The target is a helix-turn-helix protein from Halanaerobium.

Target sequence: MSAKLAQKIKRLRKEQNLTQIKLAKKAGIAQSFLSNIENDLQSPSLKNLEKISKALDISLPDLLK

Starting antibody Fv, with heavy (H:) and light (L:) chains each numbered sequentially and target residues left unprefixed: VH: EVQLLQSGAELVRPGALVKLSCKASGFPLTRIDVHWVKQRPEQGLEWFGWIMPRTGFTIYDPKFQGKASITADTSSNTAYLQLSSLTSEDTAVYYCAGLLLDSEALQYWGQGTSVTVSS VL: DVLMTQTPLSLPVSLGDQASISCRSSQSLQISDGNNILEWYLQKPGQSPKLLIYKASNRFSGVPDRFSGSGSGTDFTLKISRVEAEDLGVYYCFQSLFVPDTFGGGTKLEIK

Co-folded model of the target and the binder:
Amino acid sequence: MSAKLAQKIKRLRKEQNLTQIKLAKKAGIAQSFLSNIENDLQSPSLKNLEKISKALDISLPDLLK
Amino acid sequence: EVQLLQSGAELVRPGALVKLSCKASGFPLTRIDVHWVKQRPEQGLEWFGWIMPRTGFTIYDPKFQGKASITADTSSNTAYLQLSSLTSEDTAVYYCAGLLLDSEALQYWGQGTSVTVSS
Amino acid sequence: DVLMTQTPLSLPVSLGDQASISCRSSQSLQISDGNNILEWYLQKPGQSPKLLIYKASNRFSGVPDRFSGSGSGTDFTLKISRVEAEDLGVYYCFQSLFVPDTFGGGTKLEIK
């Protein structure tokens, strides 16, 4: 996973006024996992990226641009 | 000022359906998330669901899936709880509670709605 | 589900006493920024619950400074330095880090 993707997820979350806890709940993933993703410490699977994109209300292709 | 105002007490029969309301006063419902909490007579508090009124997104405790349906109508500034297939186990006070979007703490509480399921 | 265990179940006190209530979670409630996602609520007789403490140790607006929260990870404590009549009721700890969100079983603060 690139640092660009980690930063984009964090930016989109903040633009929607979501805490990491709320985004993680909305995506159905652990808060600690989302924290690691946003800090570029862990690479999400495609399945988890789909969950995150749906929770952020963005298509997976647009998230990955 | 800022209030969550809940609908009045309900006396219903087993198997019935009831819809409870929680109206935000003094602020738009879209500024908060709404949580629902159950309290059986002389017992503790039990969280069972949550809605983001701006999007309609909901999360339920799995134990309440099929029992509870949480919705929101931002045009009427009101959140709703529907309880179906009522049994004596559903006799309780139901609270709505709200928190600001940048917080996890339940700052605003409705007064509670008593639901009594009697045979 | 995260289990929240409160002790004691009932806490009889005289007015002016110090009271101490314990809450233990089955999983750590601390997140990477060091905050603990743990609240304390008071439900007075016949009333809705109200928020006392958030993030384990922060008093909510308007809460008297005789209330203090402490602890980290899995062990948390609420202290009342001088119990007043208005403090009587049931105290609940609450975690909102893991779904389903869960309350402790409650601690009833009552007069001896």

Every structure and effect here comes from comparing computed models, not from measurement.

## Variant 1

Q: H:Leu101, in CDR-H3, hydrogen-bonds to Lys22 through its backbone. Would H:Leu101Ala make the predicted complex more or less stable?

A: About equally stable, so the starting design remains the current lead. Alanine keeps the bond, which probably needs no particular side chain.

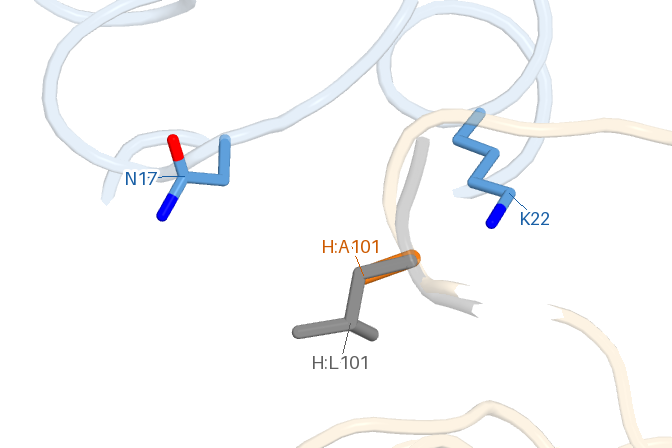
H:Leu101Ala beside Asn17 and Lys22, with the old side chain gray, the new one orange and target residues blue. The close-ups each come from a single predicted structure, whose polar contacts are dashed; the text follows the consensus of the predictions, so the two can differ.

## Variant 2

Q: H:Met52, in CDR-H2, rests against Leu18. Is H:Met52Glu predicted to make the binder stickier?

A: Yes, stickier, and this becomes the current lead. Glutamate forms salt bridges with Lys22 and Lys26. Pairing with these positive charges apparently outweighs the loss of CDR-H3 hydrogen bonds to Lys22 and Thr19.

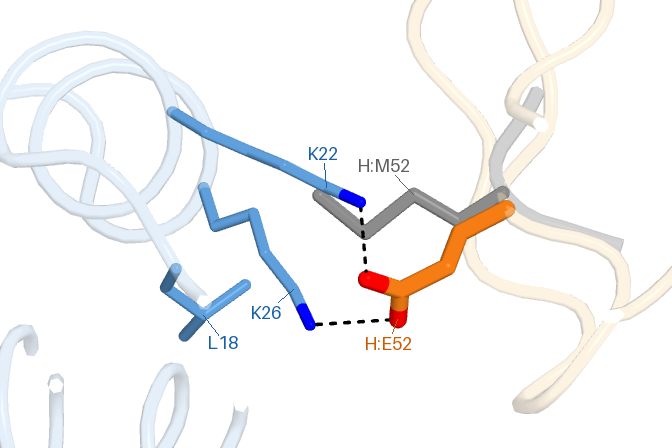
H:Met52Glu with Leu18, Lys22 and Lys26.

## Variant 3

Q: L:Ile31, in CDR-L1, lies against Gln31. Does L:Ile31Tyr impair predicted binding?

A: Yes, severely. Tyrosine hydrogen-bonds to Gln20 and touches Ile21 and Gln31, but L:Leu97 loses Gln31. The ring may crowd its neighbor despite making new contacts.

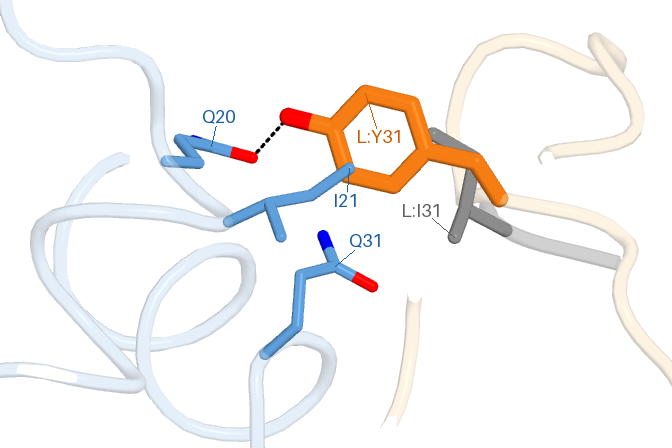
L:Ile31Tyr with Gln20, Ile21 and Gln31.

## Variant 4

Q: H:Thr55, in CDR-H2, grazes Lys26. With H:Thr55Ile, would the modelled complex gain or lose stability?

A: It loses stability. Isoleucine also just grazes Lys26, so the contacts do not explain the drop.

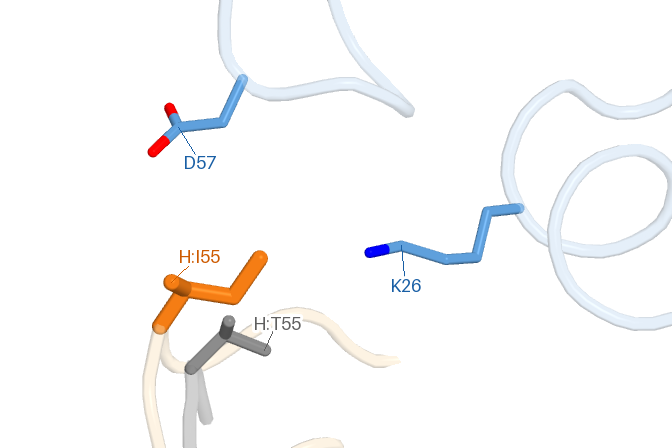
H:Thr55Ile with the target's Lys26 and Asp57.

## Variant 5

Q: In CDR-L3, L:Phe98 makes no lasting target contact, while L:Asp101 forms a salt bridge with Lys25. Should we expect a stickier binder from L:Phe98Met plus L:Asp101Pro?

A: No, a less sticky one. Neither new residue engages the target, and H:Ile59 loses Lys25, although H:Trp50 and H:Glu104 gain contacts. The missing salt bridge is a plausible cause, but the mutations are not tested separately.

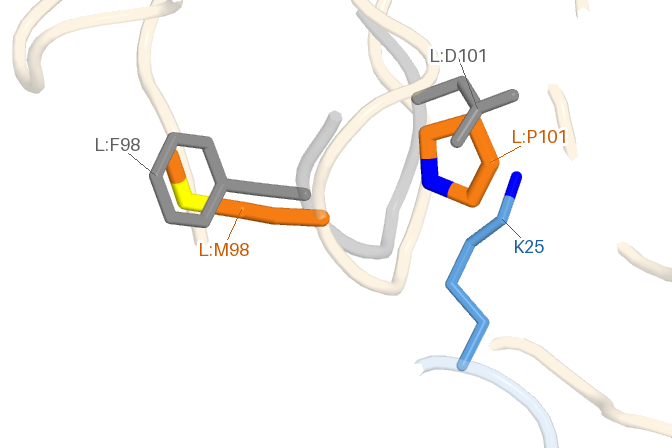
L:Asp101Pro and L:Phe98Met with Lys25.

## Variant 6

Q: H:Glu52 pairs with Lys22 and Lys26, and L:Ile31 touches Gln31. Do H:Glu52Met and L:Ile31Thr together impair predicted binding?

A: Yes, binding is impaired. Threonine still touches Gln31, while methionine returns to Leu18. Giving up the salt bridges probably hurts, mirroring variant 2.

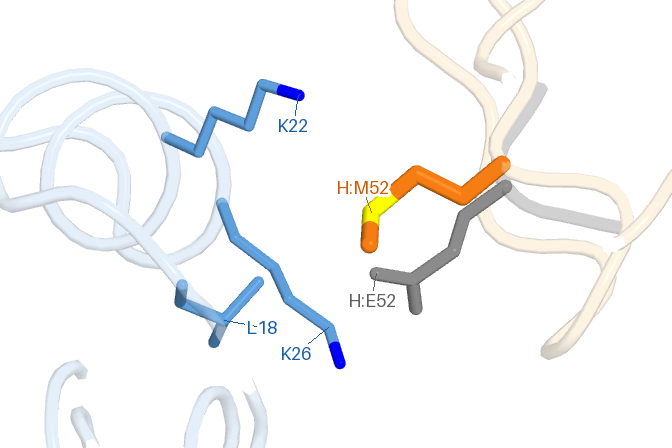
H:Glu52Met with Leu18, Lys22 and Lys26.

## Variant 7

Q: H:Leu100 and H:Ala105, in CDR-H3, have no consistent target contact. Would H:Leu100Pro with H:Ala105Ser make the predicted complex more or less stable?

A: More stable, and both enter the current lead. Neither new residue contacts the target, leaving the gain unexplained. Proline might steady the loop, but either mutation could be responsible.

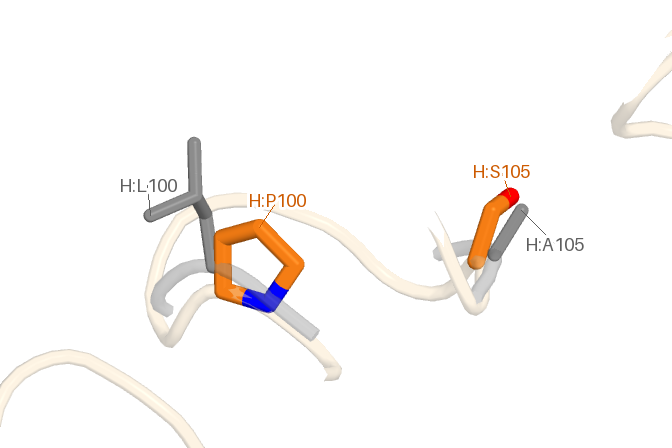
H:Leu100Pro and H:Ala105Ser, with no target residue near enough to draw.

## Variant 8

Q: H:Phe57, in CDR-H2, lies against Lys26, and L:Leu97, in CDR-L3, against Ile21 and Gln31. Are H:Phe57Asp and L:Leu97Tyr predicted to make the binder stickier?

A: No, far less sticky. Aspartate forms a salt bridge with Lys26, and tyrosine keeps Gln31 but loses Ile21. Lost nonpolar contact at either site may cost more than the charge pair returns.

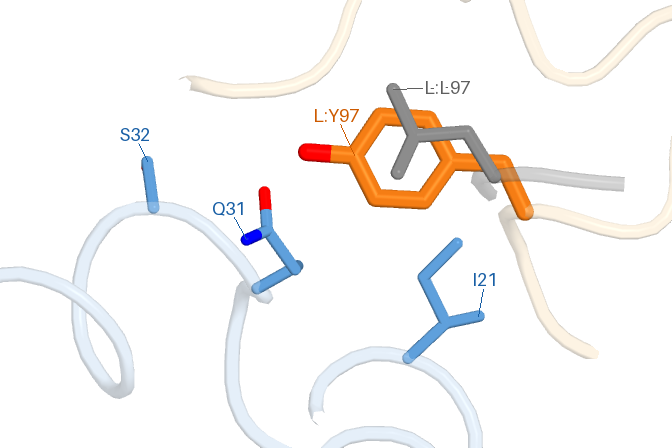
L:Leu97Tyr with the target's Ile21, Gln31 and Ser32.

## Variant 9

Q: In CDR-H2, H:Trp50 now sits against Lys22, and H:Phe57 against Lys26. Do H:Trp50Arg and H:Phe57Trp impair predicted binding?

A: Yes, badly. The variant cannot be placed reliably on the target, so its contacts are unknown. Arginine could be repelled by the lysines, or tryptophan could be too bulky.

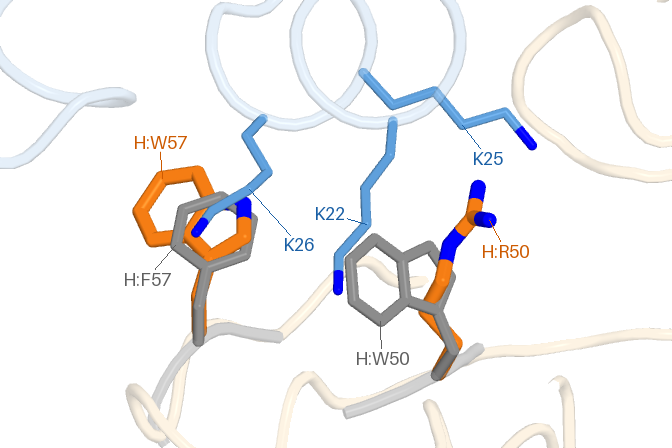
H:Phe57Trp and H:Trp50Arg, overlaid on the earlier design's pose, with Lys22, Lys25 and Lys26.

## Variant 10

Q: H:Asp33, in CDR-H1, forms a salt bridge with Lys22. Would H:Asp33Glu raise or lower the computed stability of the complex?

A: It lowers it greatly. Glutamate keeps the bridge, but H:Trp50 and H:Glu52 both lose their hold on Lys22. The extra methylene probably disturbs the arrangement around that lysine.

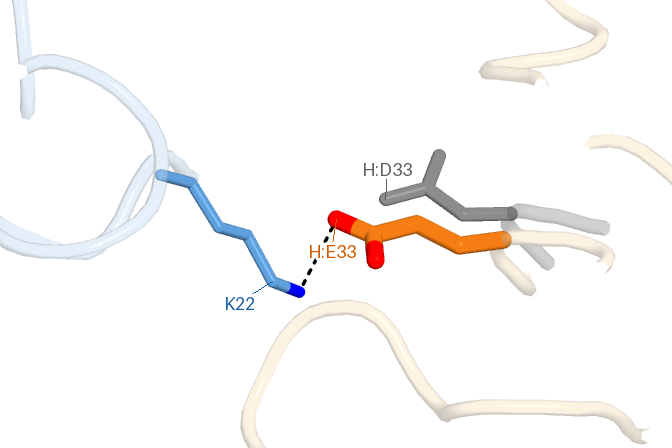
H:Asp33Glu with Lys22.

## Variant 11

Q: L:Ile31 still touches Gln31. Is L:Ile31Thr, alone, expected to make the binder stickier?

A: No, about equally sticky, and the current lead stays. Threonine, branched like isoleucine, preserves the contact. This suggests that reverting H:Glu52 caused the loss in variant 6.

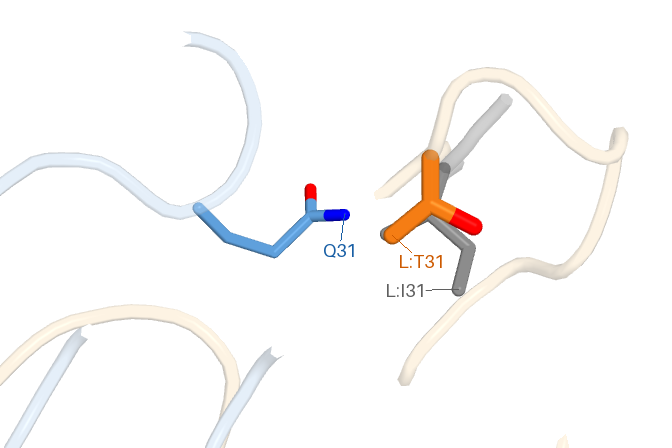
L:Ile31Thr with Gln31.

## Variant 12

Q: H:Phe57 contacts Lys26, and the backbone of L:Ser96, in CDR-L3, hydrogen-bonds to Lys25. Does H:Phe57Val with L:Ser96Asn impair modelled binding?

A: Yes, greatly. Both contacts survive, so they offer no clear explanation. Valine may cover Lys26 less well, or asparagine may strain its loop.

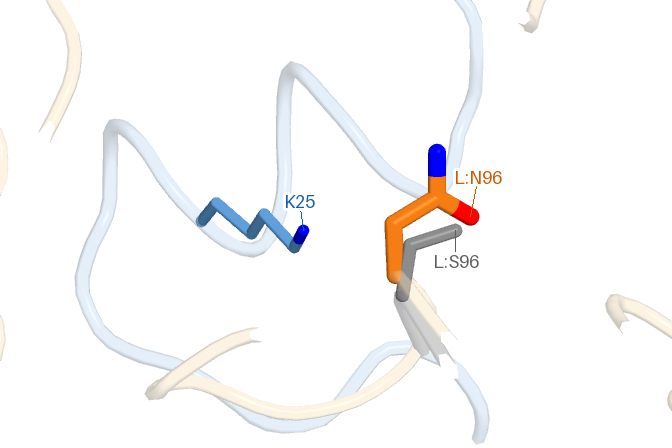
L:Ser96Asn with Lys25.

## Variant 13

Q: H:Glu52 bridges Lys22 and Lys26. If H:Glu52Gln goes in, is the predicted complex more or less stable?

A: Far less stable. Glutamine hydrogen-bonds to Lys26 but forms no salt bridge, and new CDR-H3 contacts with Asn17 and Ile21 do not compensate. Since its shape is nearly glutamate's, charge is the likely difference.

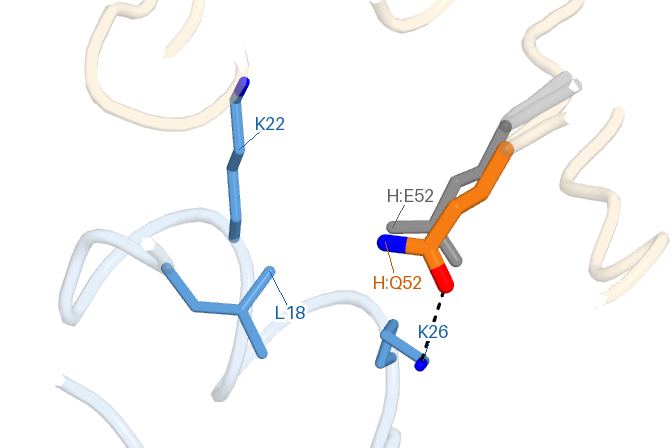
H:Glu52Gln with Leu18, Lys22 and Lys26.

## Variant 14

Q: H:Asp33 pairs with Lys22, and L:Leu97 touches Ile21 and Gln31. Would H:Asp33Lys plus L:Leu97Thr give a stickier binder in the model?

A: No, a much less sticky one, with no dependable bound arrangement. A positive charge facing Lys22 could well repel it, though the smaller threonine may also contribute.

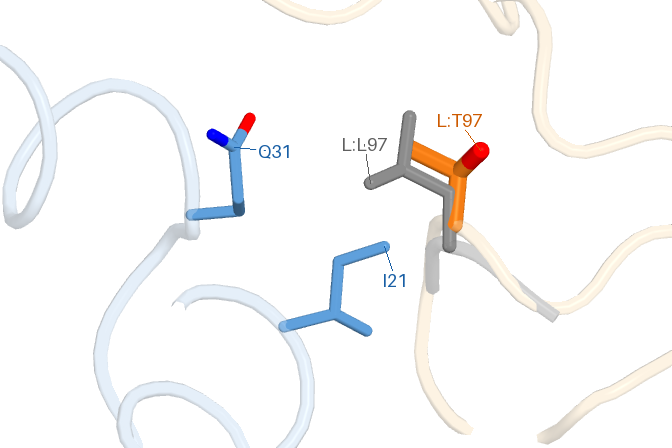
L:Leu97Thr, overlaid on the earlier design's pose, with Ile21 and Gln31.

## Variant 15

Q: H:Phe57 meets Lys26, while L:Leu97 meets Ile21 and Gln31. Do H:Phe57Ser and L:Leu97Phe impair predicted binding?

A: Yes, severely. Serine hardly reaches Lys26, phenylalanine loses Ile21, and L:Ser32 loses its hydrogen bond to Ser35. As in variant 8, a poorer fit at either mutated site could be to blame.

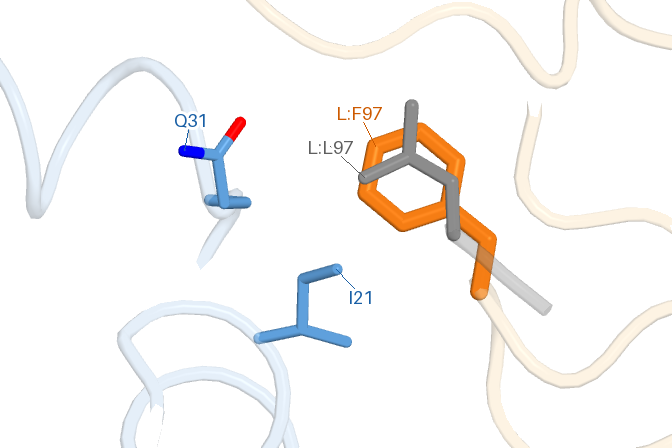
L:Leu97Phe with Ile21 and Gln31.

## Variant 16

Q: H:Glu52 reaches both Lys22 and Lys26. Would H:Glu52Asp leave the modelled complex more or less stable?

A: Less stable, though the drop is smaller than with glutamine. Aspartate bridges only to Lys26, suggesting that reach matters alongside charge.

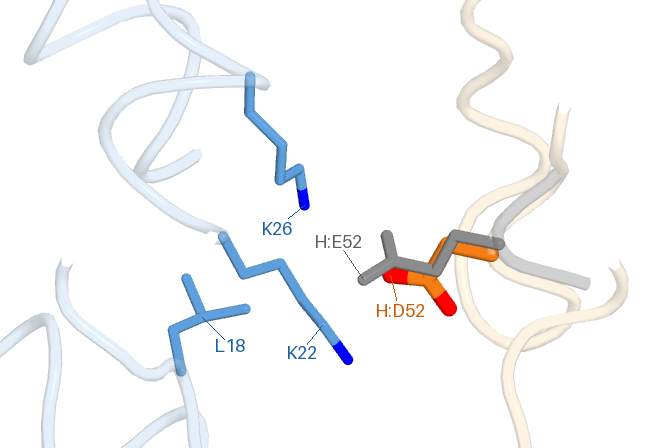
H:Glu52Asp with Leu18, Lys22 and Lys26.

## Variant 17

Q: H:Leu99, in CDR-H3, has no persistent target contact, and L:Ser32, in CDR-L1, hydrogen-bonds to Ser35. Are H:Leu99Ser and L:Ser32Asp predicted to make the binder stickier?

A: Yes, stickier, and both join the current lead. Aspartate keeps the Ser35 bond. The new serine hydrogen-bonds to Lys22, as do the backbones of H:Pro100, H:Leu101 and H:Ser103, while H:Trp50 and H:Glu52 release it. A small polar residue may let CDR-H3 close around the lysine, though neither mutation is tested alone.

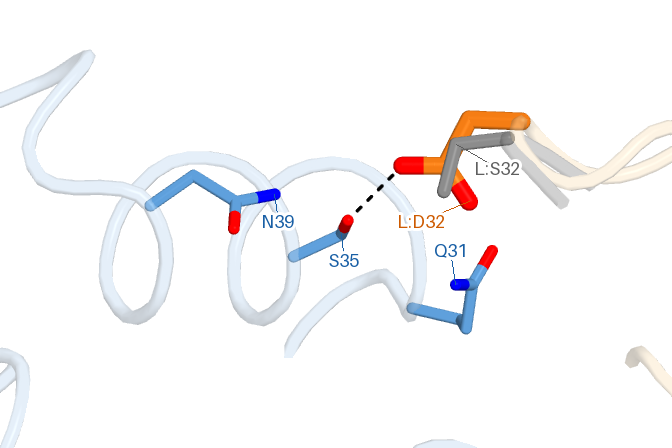
L:Ser32Asp with Gln31, Ser35 and Asn39.

## Variant 18

Q: H:Trp50 now lies against Lys26, and H:Ser99 bonds to Lys22. Do H:Trp50Glu and H:Ser99Glu impair predicted binding?

A: Yes, binding is impaired. Both glutamates form salt bridges with Lys22, and H:Glu50 also with Lys25, but the CDR-H3 backbone bonds to Lys22 disappear. The added charges apparently cannot replace those bonds and the tryptophan's surface.

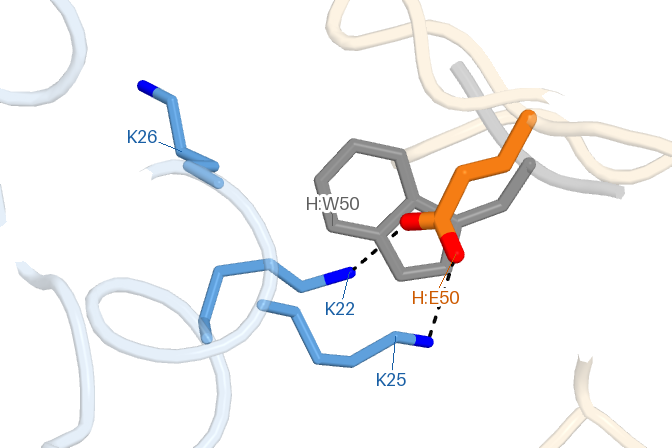
H:Trp50Glu with Lys22, Lys25 and Lys26.

## What the target wants

The best design is variant 17, predicted to bind far better than the start. It carries H:Met52Glu, H:Leu99Ser, H:Leu100Pro, H:Ala105Ser and L:Ser32Asp.

Final sequence: VH: EVQLLQSGAELVRPGALVKLSCKASGFPLTRIDVHWVKQRPEQGLEWFGWIEPRTGFTIYDPKFQGKASITADTSSNTAYLQLSSLTSEDTAVYYCAGSPLDSESLQYWGQGTSVTVSS VL: DVLMTQTPLSLPVSLGDQASISCRSSQSLQIDDGNNILEWYLQKPGQSPKLLIYKASNRFSGVPDRFSGSGSGTDFTLKISRVEAEDLGVYYCFQSLFVPDTFGGGTKLEIK

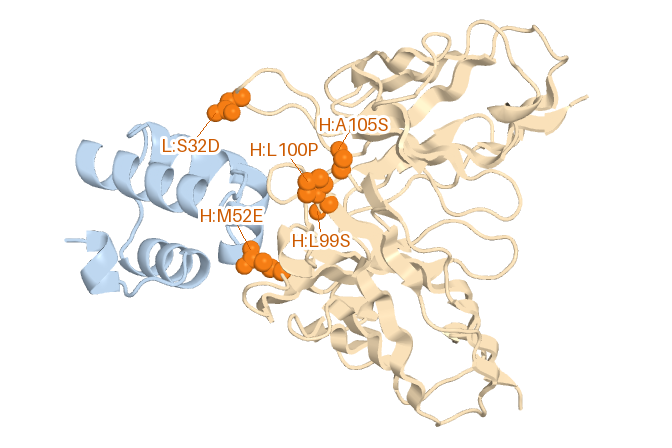
The final complex, with the target pale blue, the binder pale orange and the mutated side chains as orange spheres.

The predictions favor precisely placed acids facing the target's helical lysines. Lys22 takes the short H:Asp33, with hydrogen bonds from H:Ser99 and the CDR-H3 backbone. Lys26 takes the longer H:Glu52, flanked by aromatic H:Trp50 and H:Phe57. Lys25 pairs with L:Asp101. Nearby, the favored design keeps aliphatic L:Leu97 against Ile21 and Gln31, and a compact residue, isoleucine or threonine, at L:31. Support for H:Trp50, H:Phe57, L:Leu97 and L:Asp101 comes only from paired mutations.

The models argue against lengthening H:Asp33, shortening or neutralizing H:Glu52, and putting tyrosine at L:31 or isoleucine at H:55. More tentatively, they disfavor new positive charges facing the lysines, and extra salt bridges that come at the expense of aromatic contact or backbone hydrogen bonds.